Mutations in a minibinder against a JAB domain-containing protein

The target was a JAB domain-containing protein from Alphaproteobacteria.

Target sequence: MMRYPIGCSGQDLVFTQDVVAHIERHRQLRFWQAEAGGSLFARFSDREVIIEVATGPRKTDCRTRFTYHPDRKAEQREIDEMHPKGLLFVGTWHSHPEPVPTPSTIDLHSLAESFLMSRHHLNAFVLAIIGQRQAPQGLQVVLGDGQNVIPLRPANTSGAAAISKLERDIV

Starting minibinder: MSEYADKFDFLRMGASGYESVRNIKAAMTPEERERVDELQAELERLRRRSMALPEGSPEYDRLDEEFNRVLAEMMEVAEEVRRR

The two are predicted to dock like this:
């Protein structure tokens, strides 16, 4: 599982292994591949939001190498199917054709707009962007509430964090 | 963002109380929907203009500020709808 602490709030966003594998399967490793994306569904527990399902891409999605627009009817059907199972829509994922992704202004605008135009009880939606590298290095995760964006860093990256500290000290 | 993230509380609903996510326009009056449609059209115009500019340029930053102002107006409409 991949775990993303939300600052010092004591809350964690968690991606199951199956979700990470699904998202990584759709990386844009070749120049002709269109952006893939889908919806994220989670179970809520005391201090954890556990993303257990990632859907998409759907054959009916509108996709180019640099854009992803979900089929909204298909997405709503997924939401309706997941809800009785206790799986709540919490946001979306999509791919970028770069090794380590950075959300574009368009990505952040879409995140804000989707949050505002949806009826729900969440304080934010999730946006997960997978680049060409494997997670966690190739996976960018942010929360957005229509006004603010909160980038998250993965837990259990102590080896990666230690390497980064050494690199800063040398430079 | 780190200071804001430290105060953030990702809302949770009770196990039996979650409402399914829907497009909020279905709950809007015709007047509210028309207003939001206008605001969304303005967001799209701002987005297109910013795509033609280098990120971090002064004009890019001005367009982003305007975008956020329009989003704030949309948020006011959406919050009113949610309270009903």
């Amino acid at each position: 599982m991949m775990r993303y602490p939300i600052g010092c709030s004591g809350q964690d966003l968690v991606f199951t292994q199956d979700v990470v594998a699904h998202i990584e399967r759709h990386r844009q490793l070749r120049f002709w591949q269109a952006e893939a994306g889908g919806s994220l569904f989670a179970r809520f527990s005391d201090r954890e939001v556990i993303i257990e399902v990632a859907t998409g891409p759907r054959k009916t999605d509108c996709r180019t190498r640099f854009t992803y627009h979900p089929d909204r009817k298909a997405e709503q059907r997924e939401i309706d199917e997941m809800h009785p199972k206790g799986l709540l829509f919490v946001g979306t994922w999509h791919s970028h054709p770069e090794p380590v992704p950075t959300p574009s202004t368009i990505d952040l605008h879409s995140l804000a707009e989707s949050f505002l135009m949806s009826r729900h009880h969440l304080n934010a939606f999730v946006l997960a962007i997978i680049g060409q590298r494997q997670a966690p290095q190739g996976l960018q995760v942010v929360l957005g509430d229509g006004q603010n964006v909160i980038p998250l860093r993965p837990a259990n990256t102590s080896g990666a964090a230690a390497i980064s500290k050494l690199e800063r000290d040398i430079v | 963002m780190s200071e804001y993230a430290d105060k953030f509380d990702f809302l949770r609903m009770g196990a039996s109380g979650y409402e399914s996510v829907r497009n909020i326009k279905a709950a809007m009056t015709p007047e509210e929907r028309e207003r939001v449609d206008e605001l969304q059209a303005e967001l799209e115009r701002l987005r297109r203009r910013s795509m033609a500019l280098p990120e971090g340029s002064p004009e890019y930053d001005r367009l982003d500020e305007e975008f956020n102002r329009v989003l704030a107006e949309m948020m006011e409409v959406a919050e009113e709808v949610r309270r009903r």

All structures and outcomes here were predicted by computer, and none was checked by experiment.

1. The first design carried Asp64→Lys, in the binder's third helix, and computed binding went down. The aspartate had hydrogen-bonded to His109 on a target helix, whereas the lysine could not be placed with confidence. A long, positive side chain probably suited this spot less well than a short acid. The starting sequence remained the parent, the best design so far and the basis for the next.

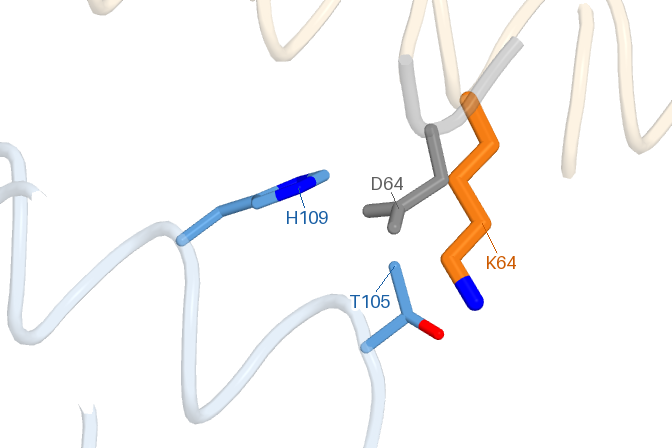
Asp64→Lys beside target Thr105 and His109, with the old side chain in gray, the new one in orange and target residues in blue. Throughout, dashed lines are the polar contacts of just the one model drawn; the text goes by what most predictions agree on, which may be fewer bonds.

2. Arg12→Leu, in the binder's long loop after the first helix, left computed binding about level. The arginine had only grazed target Phe44. Leucine nestled against the target's Phe44, Val49, Ala124 and Leu143, and its backbone bonded to Gln11 and Asn123. However, binder Asp9 and Phe10 lost backbone hydrogen bonds, so the loop may simply have traded one grip for another. The mutation was not kept.

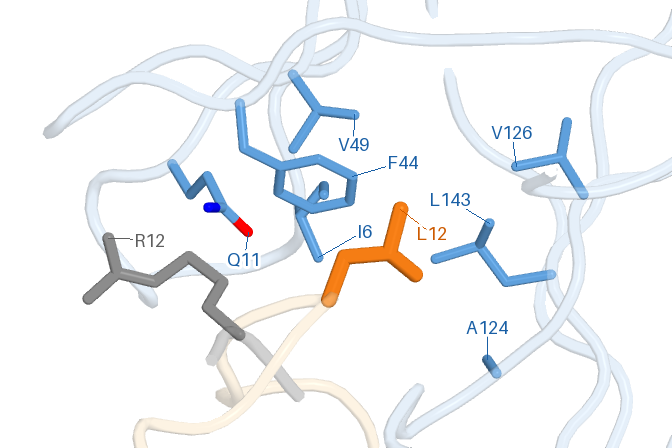
Arg12→Leu near target Phe44, Val49, Ala124 and Leu143, with the old binder overlaid on the new pose.

3. With Arg12→Gln at the same position, the modelled interface was again no better or worse. Glutamine lay against target His121 and Leu122 and hydrogen-bonded to their backbone. Charged, hydrophobic and neutral polar side chains had now fared alike here, suggesting a tolerant position, and the parent stayed as it was.

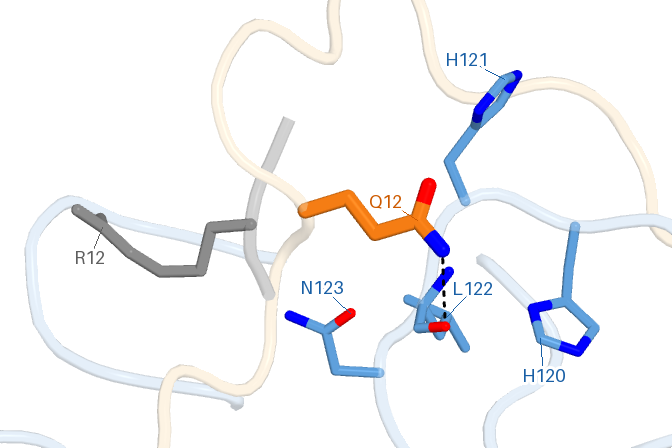
Arg12→Gln beside target His120 through Asn123, with the old binder superimposed on the new pose.

4. Asp9→Ala, earlier in that loop, made little difference to computed binding. The aspartate had bonded to target Gln11 through its side chain and to Asn123 through its backbone, while alanine merely brushed target Ser9. Binder Phe10 picked up a backbone bond to Asn123, which may have offset the loss. The parent kept its aspartate.

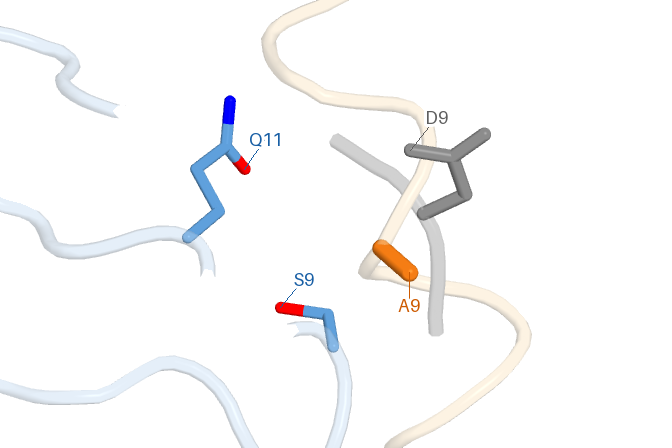
Asp9→Ala with target Ser9 and Gln11.

5. Next came Ala27→Asp, toward the far end of the long loop, and the modelled interface improved greatly. Alanine had hardly reached target Arg119, but aspartate formed a salt bridge with it. Elsewhere, binder Phe10 and Arg12 gained backbone bonds to target Asn123 and His121, respectively. Pairing a negative charge with the arginine plausibly anchored the loop and helped it lie along the target. This design became the parent.

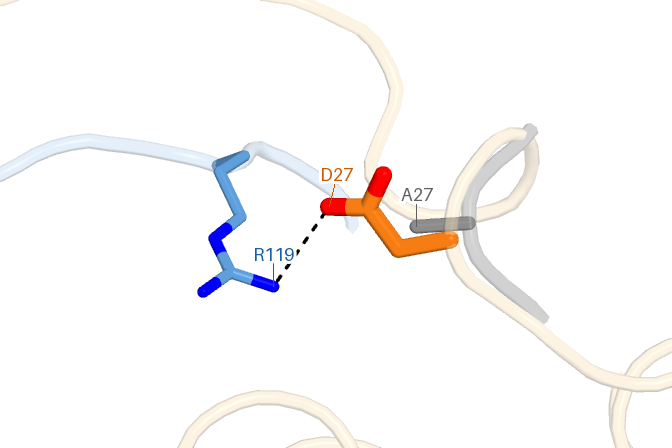
Ala27→Asp with target Arg119.

6. Ile24→Arg, nearby in the loop, sent computed binding sharply down. Isoleucine had rested against target Met117, Ser118 and Arg119, with a backbone bond to Met117. Arginine kept that bond and added hydrogen bonds to the backbone of target Leu116 and Ser118, but binder Arg82 lost its own bonds to those residues. The new side chain seemed to compete with an existing anchor while giving up a compact hydrophobic fit. Ile24 was retained.

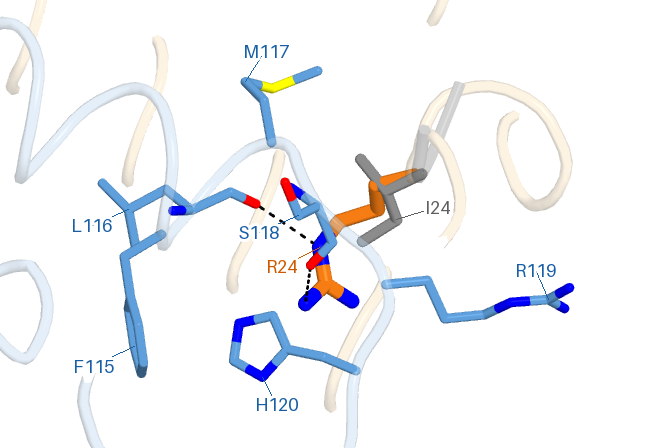
Ile24→Arg beside the target stretch from Phe115 to His120.

7. With Met75→Arg, in the binder's third helix, computed binding went up. Like methionine, arginine leaned on target Leu116 and Gln147, and it also hydrogen-bonded to the backbone of target Gly146. Its hydrocarbon stem apparently preserved the packing while its polar tip supplied a bond that methionine could not. The mutation was carried forward alongside Asp27.

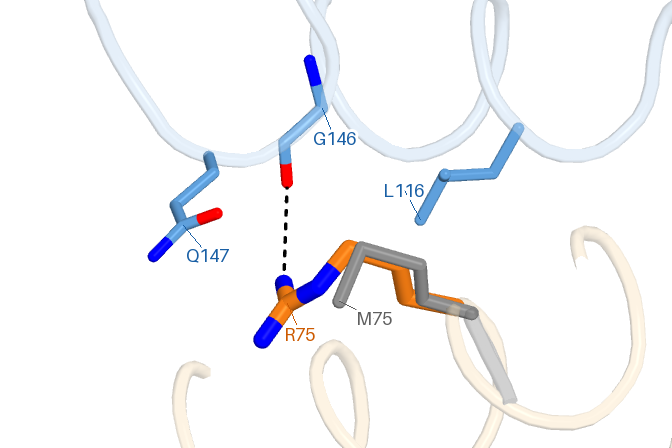
Met75→Arg with target Leu116, Gly146 and Gln147.

8. This design combined Phe10→Ser in the long loop with Asp64→Gly in the third helix, and computed binding held roughly steady. Phenylalanine had contacted a hydrophobic patch of target Ile6, Phe44, Val49, Val126 and Leu143; serine made only a backbone bond to target Asn123. Glycine gave up the hydrogen bond to target His109. Binder Asp9 and Leu11 gained backbone bonds, but the contacts did not fully explain why such losses cost so little. The result did suggest that the trouble in design 1 came more from adding lysine than from removing aspartate. Neither mutation was kept.

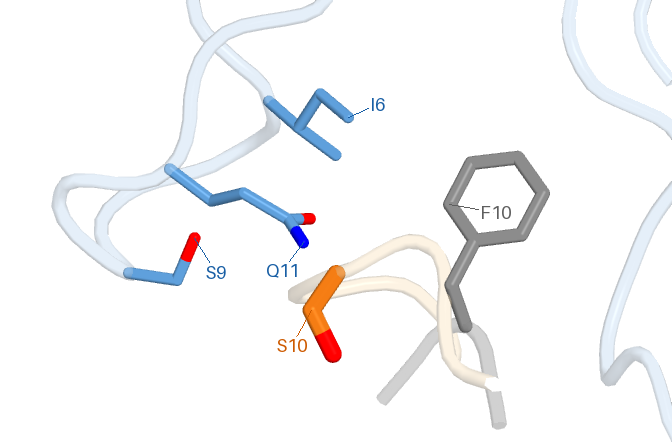
Phe10→Ser near target Ile6, Ser9 and Gln11, with the old binder overlaid on the new pose.

9. When Arg22→Tyr in the long loop was paired with Asp64→His in the third helix, the modelled interface deteriorated badly. Binder Arg22 had lain against target Arg119, despite their like charges, and their backbones had been hydrogen-bonded. Tyrosine left that partner for target Arg72, Glu113, Ser114 and Met117. Histidine preserved the aspartate's contacts with target Thr105 and His109, so suspicion fell on the tyrosine, although this design could not separate the two. The parent was unchanged.

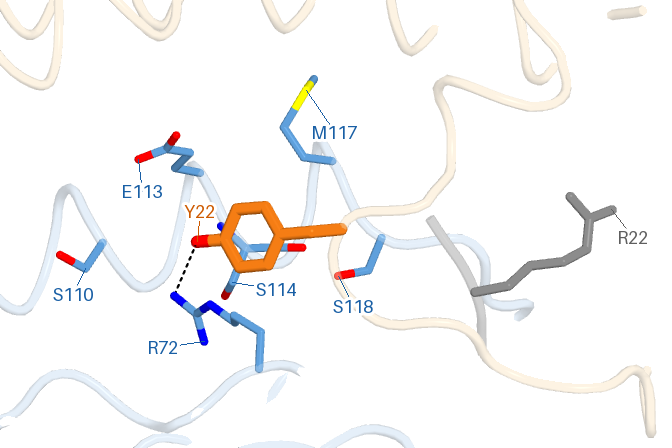
Arg22→Tyr near target Arg72, Glu113, Ser114 and Met117, with the old binder superimposed on the new pose.

10. After Phe8→Leu, near the start of the long loop, computed binding stayed about where it was. The ring had touched target Ile6, Asn123, Ala124, Leu143 and Ile150. The smaller leucine kept only Asn123 of these and added a backbone bond to target Gln11. This end of the loop again seemed able to spare an aromatic ring, though the parent retained Phe8.

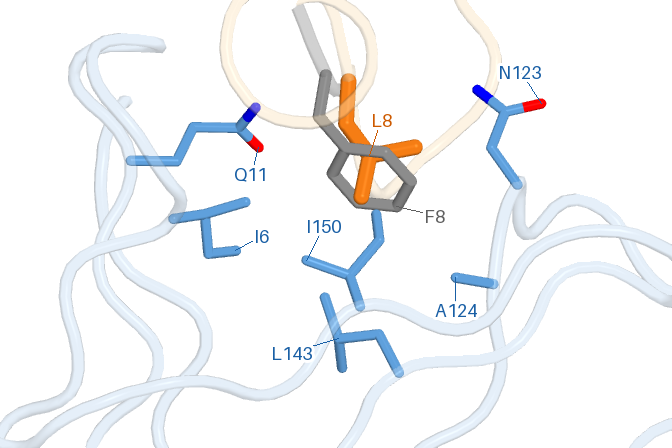
Phe8→Leu with target Ile6, Gln11, Asn123, Ala124, Leu143 and Ile150.

11. Arg22→Tyr then appeared on its own, and computed binding went down steeply. Tyrosine again settled against target Arg72, Glu113, Ser114 and Met117, and its backbone paired with Met117 in place of Arg119. Binder Tyr18, Glu19 and Ser20 also lost contacts with target Leu88, His121 and His83, respectively. This mutation was therefore enough for a loss like that in design 9, probably because accommodating the ring pulled the loop out of register. It was dropped.

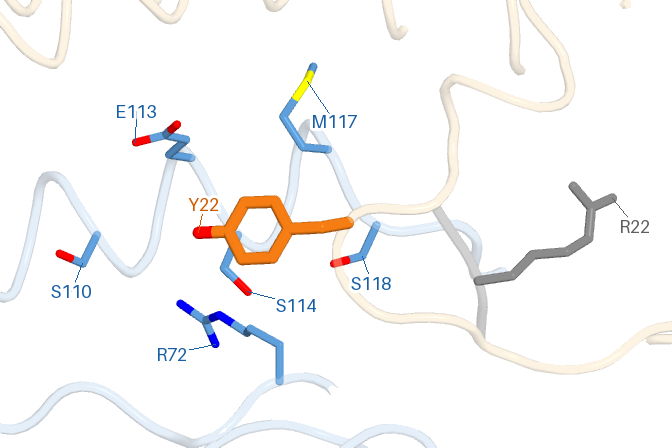
Arg22→Tyr with target Arg72, Ser114, Met117 and Ser118, the old binder laid over the new pose.

12. Tyr4→Glu in the first helix came together with Ser50→Met in the second, and the modelled interface improved. Tyrosine had bonded to target Asp145 and touched Asn148 and Ile150, whereas glutamate found no lasting partner. Serine had scarcely met target Ile106, but the longer, hydrophobic methionine covered both Ile106 and His109. That added packing was a plausible source of the gain, yet the binder's pose also shifted and neither mutation was tried alone, so neither could take the credit. Both passed into the new parent.

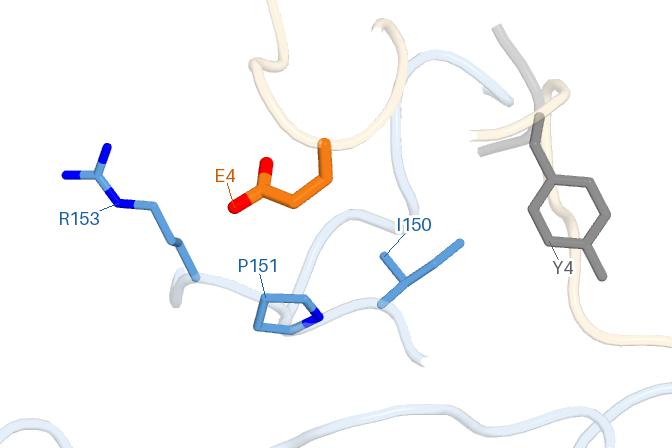
Tyr4→Glu near target Ile150, Pro151 and Arg153, with the old binder overlaid on the new pose.

13. Glu19→His and Val21→Trp, both in the middle of the long loop, made the modelled interface deteriorate severely. Glutamate had rested on target His121, and valine against target Phe89 and His120. Histidine now moved in beside Phe89 and His120, while the bulky tryptophan extended to target Arg72, Glu75 and Ser114. The pose shifted, and binder Arg12 lost its hold on target Gln11 and Asp46. The pair may have been too large to fit without disturbing the rest of the loop, though the share of each was unknown. Both were discarded.

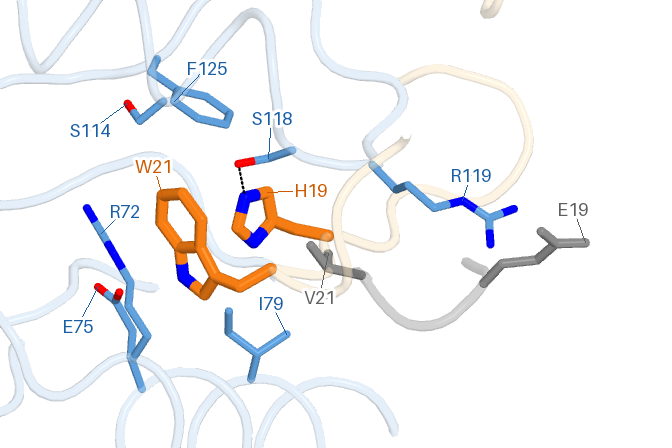
Val21→Trp and Glu19→His near target Arg72, Glu75, Ile79 and Ser118, with the old binder superimposed on the new pose.

14. Ser20→Asn, between those two positions, produced no clear change in computed binding. Asparagine kept the serine's packing and backbone bond with target His83 and added a hydrogen bond to target Asp80. Meanwhile, binder Gly14 and Ser16 lost their backbone pairing with target Asn123 and His121, which perhaps cancelled the gain. Serine stayed in the parent.

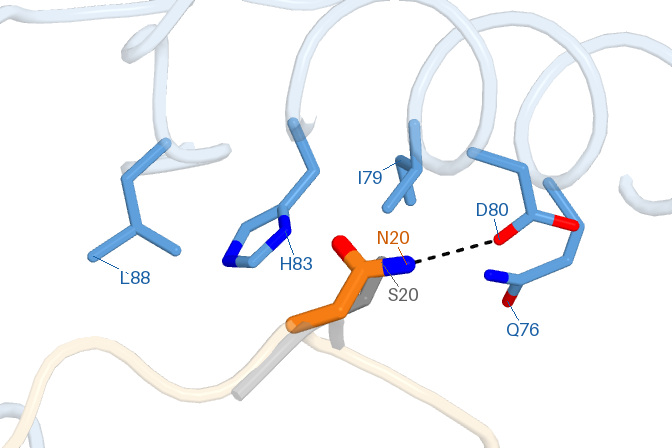
Ser20→Asn with target Gln76, Ile79, Asp80, His83 and Leu88.

15. With Ile24→Ala in the long loop, computed binding went far down. Alanine kept the backbone bond and contact with target Met117 but no longer reached Ser118 or Arg119, and the pose shifted. Both a small residue and a long, charged one had now fared poorly here with that backbone bond intact, which pointed to the size and hydrophobic shape of isoleucine as what mattered. The mutation was not adopted.

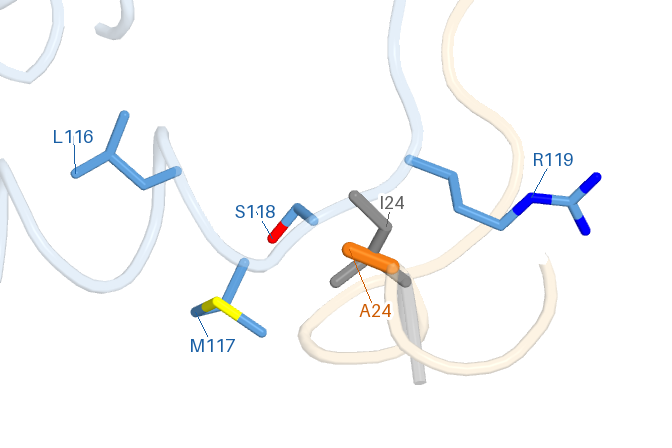
Ile24→Ala with target Leu116, Met117, Ser118 and Arg119.

The best overall was design 12, which carried Tyr4→Glu, Ala27→Asp, Ser50→Met and Met75→Arg. Its interface was modelled with confidence, and its computed binding stood far above that of the start.

Final minibinder: MSEEADKFDFLRMGASGYESVRNIKADMTPEERERVDELQAELERLRRRMMALPEGSPEYDRLDEEFNRVLAEMREVAEEVRRR

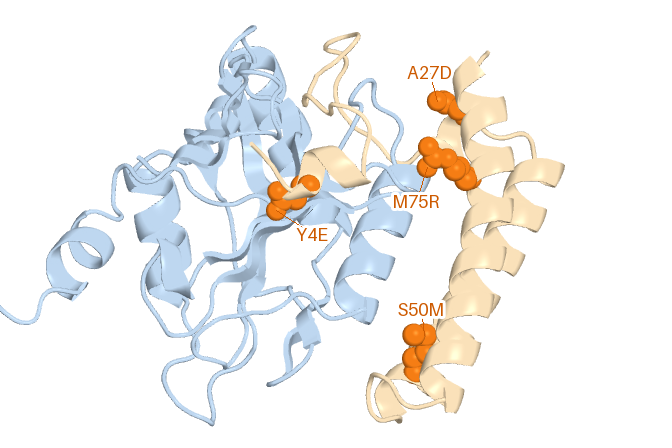
The whole final complex, with the target in pale blue, the binder in pale orange and the side chains that differ from the start as orange spheres.

Taken together, the predictions favored a binder that held the target stretch from Leu116 to Asn123 through backbone hydrogen bonds and well-fitted side chains. On the binder, that meant an acid at position 27 facing target Arg119, a branched hydrophobic isoleucine at 24 against target Met117 through Arg119, and arginine over tyrosine at 22, preserving the backbone pairing with Arg119. At position 75 they preferred arginine, which could lie on target Leu116 and reach the backbone of a neighboring target loop. Methionine at 50, over target Ile106 and His109, was favored in company with glutamate at 4.

The predictions were tolerant of the changes tried at binder positions 8, 9, 10, 12 and 20, where contacts lost in one place were often replaced in another. They weighed against lysine at 64, alanine or arginine at 24, tyrosine at 22, and histidine at 19 combined with tryptophan at 21. In the middle of the loop especially, they favored keeping the existing fit over adding bulky side chains whose new contacts came at their neighbors' expense.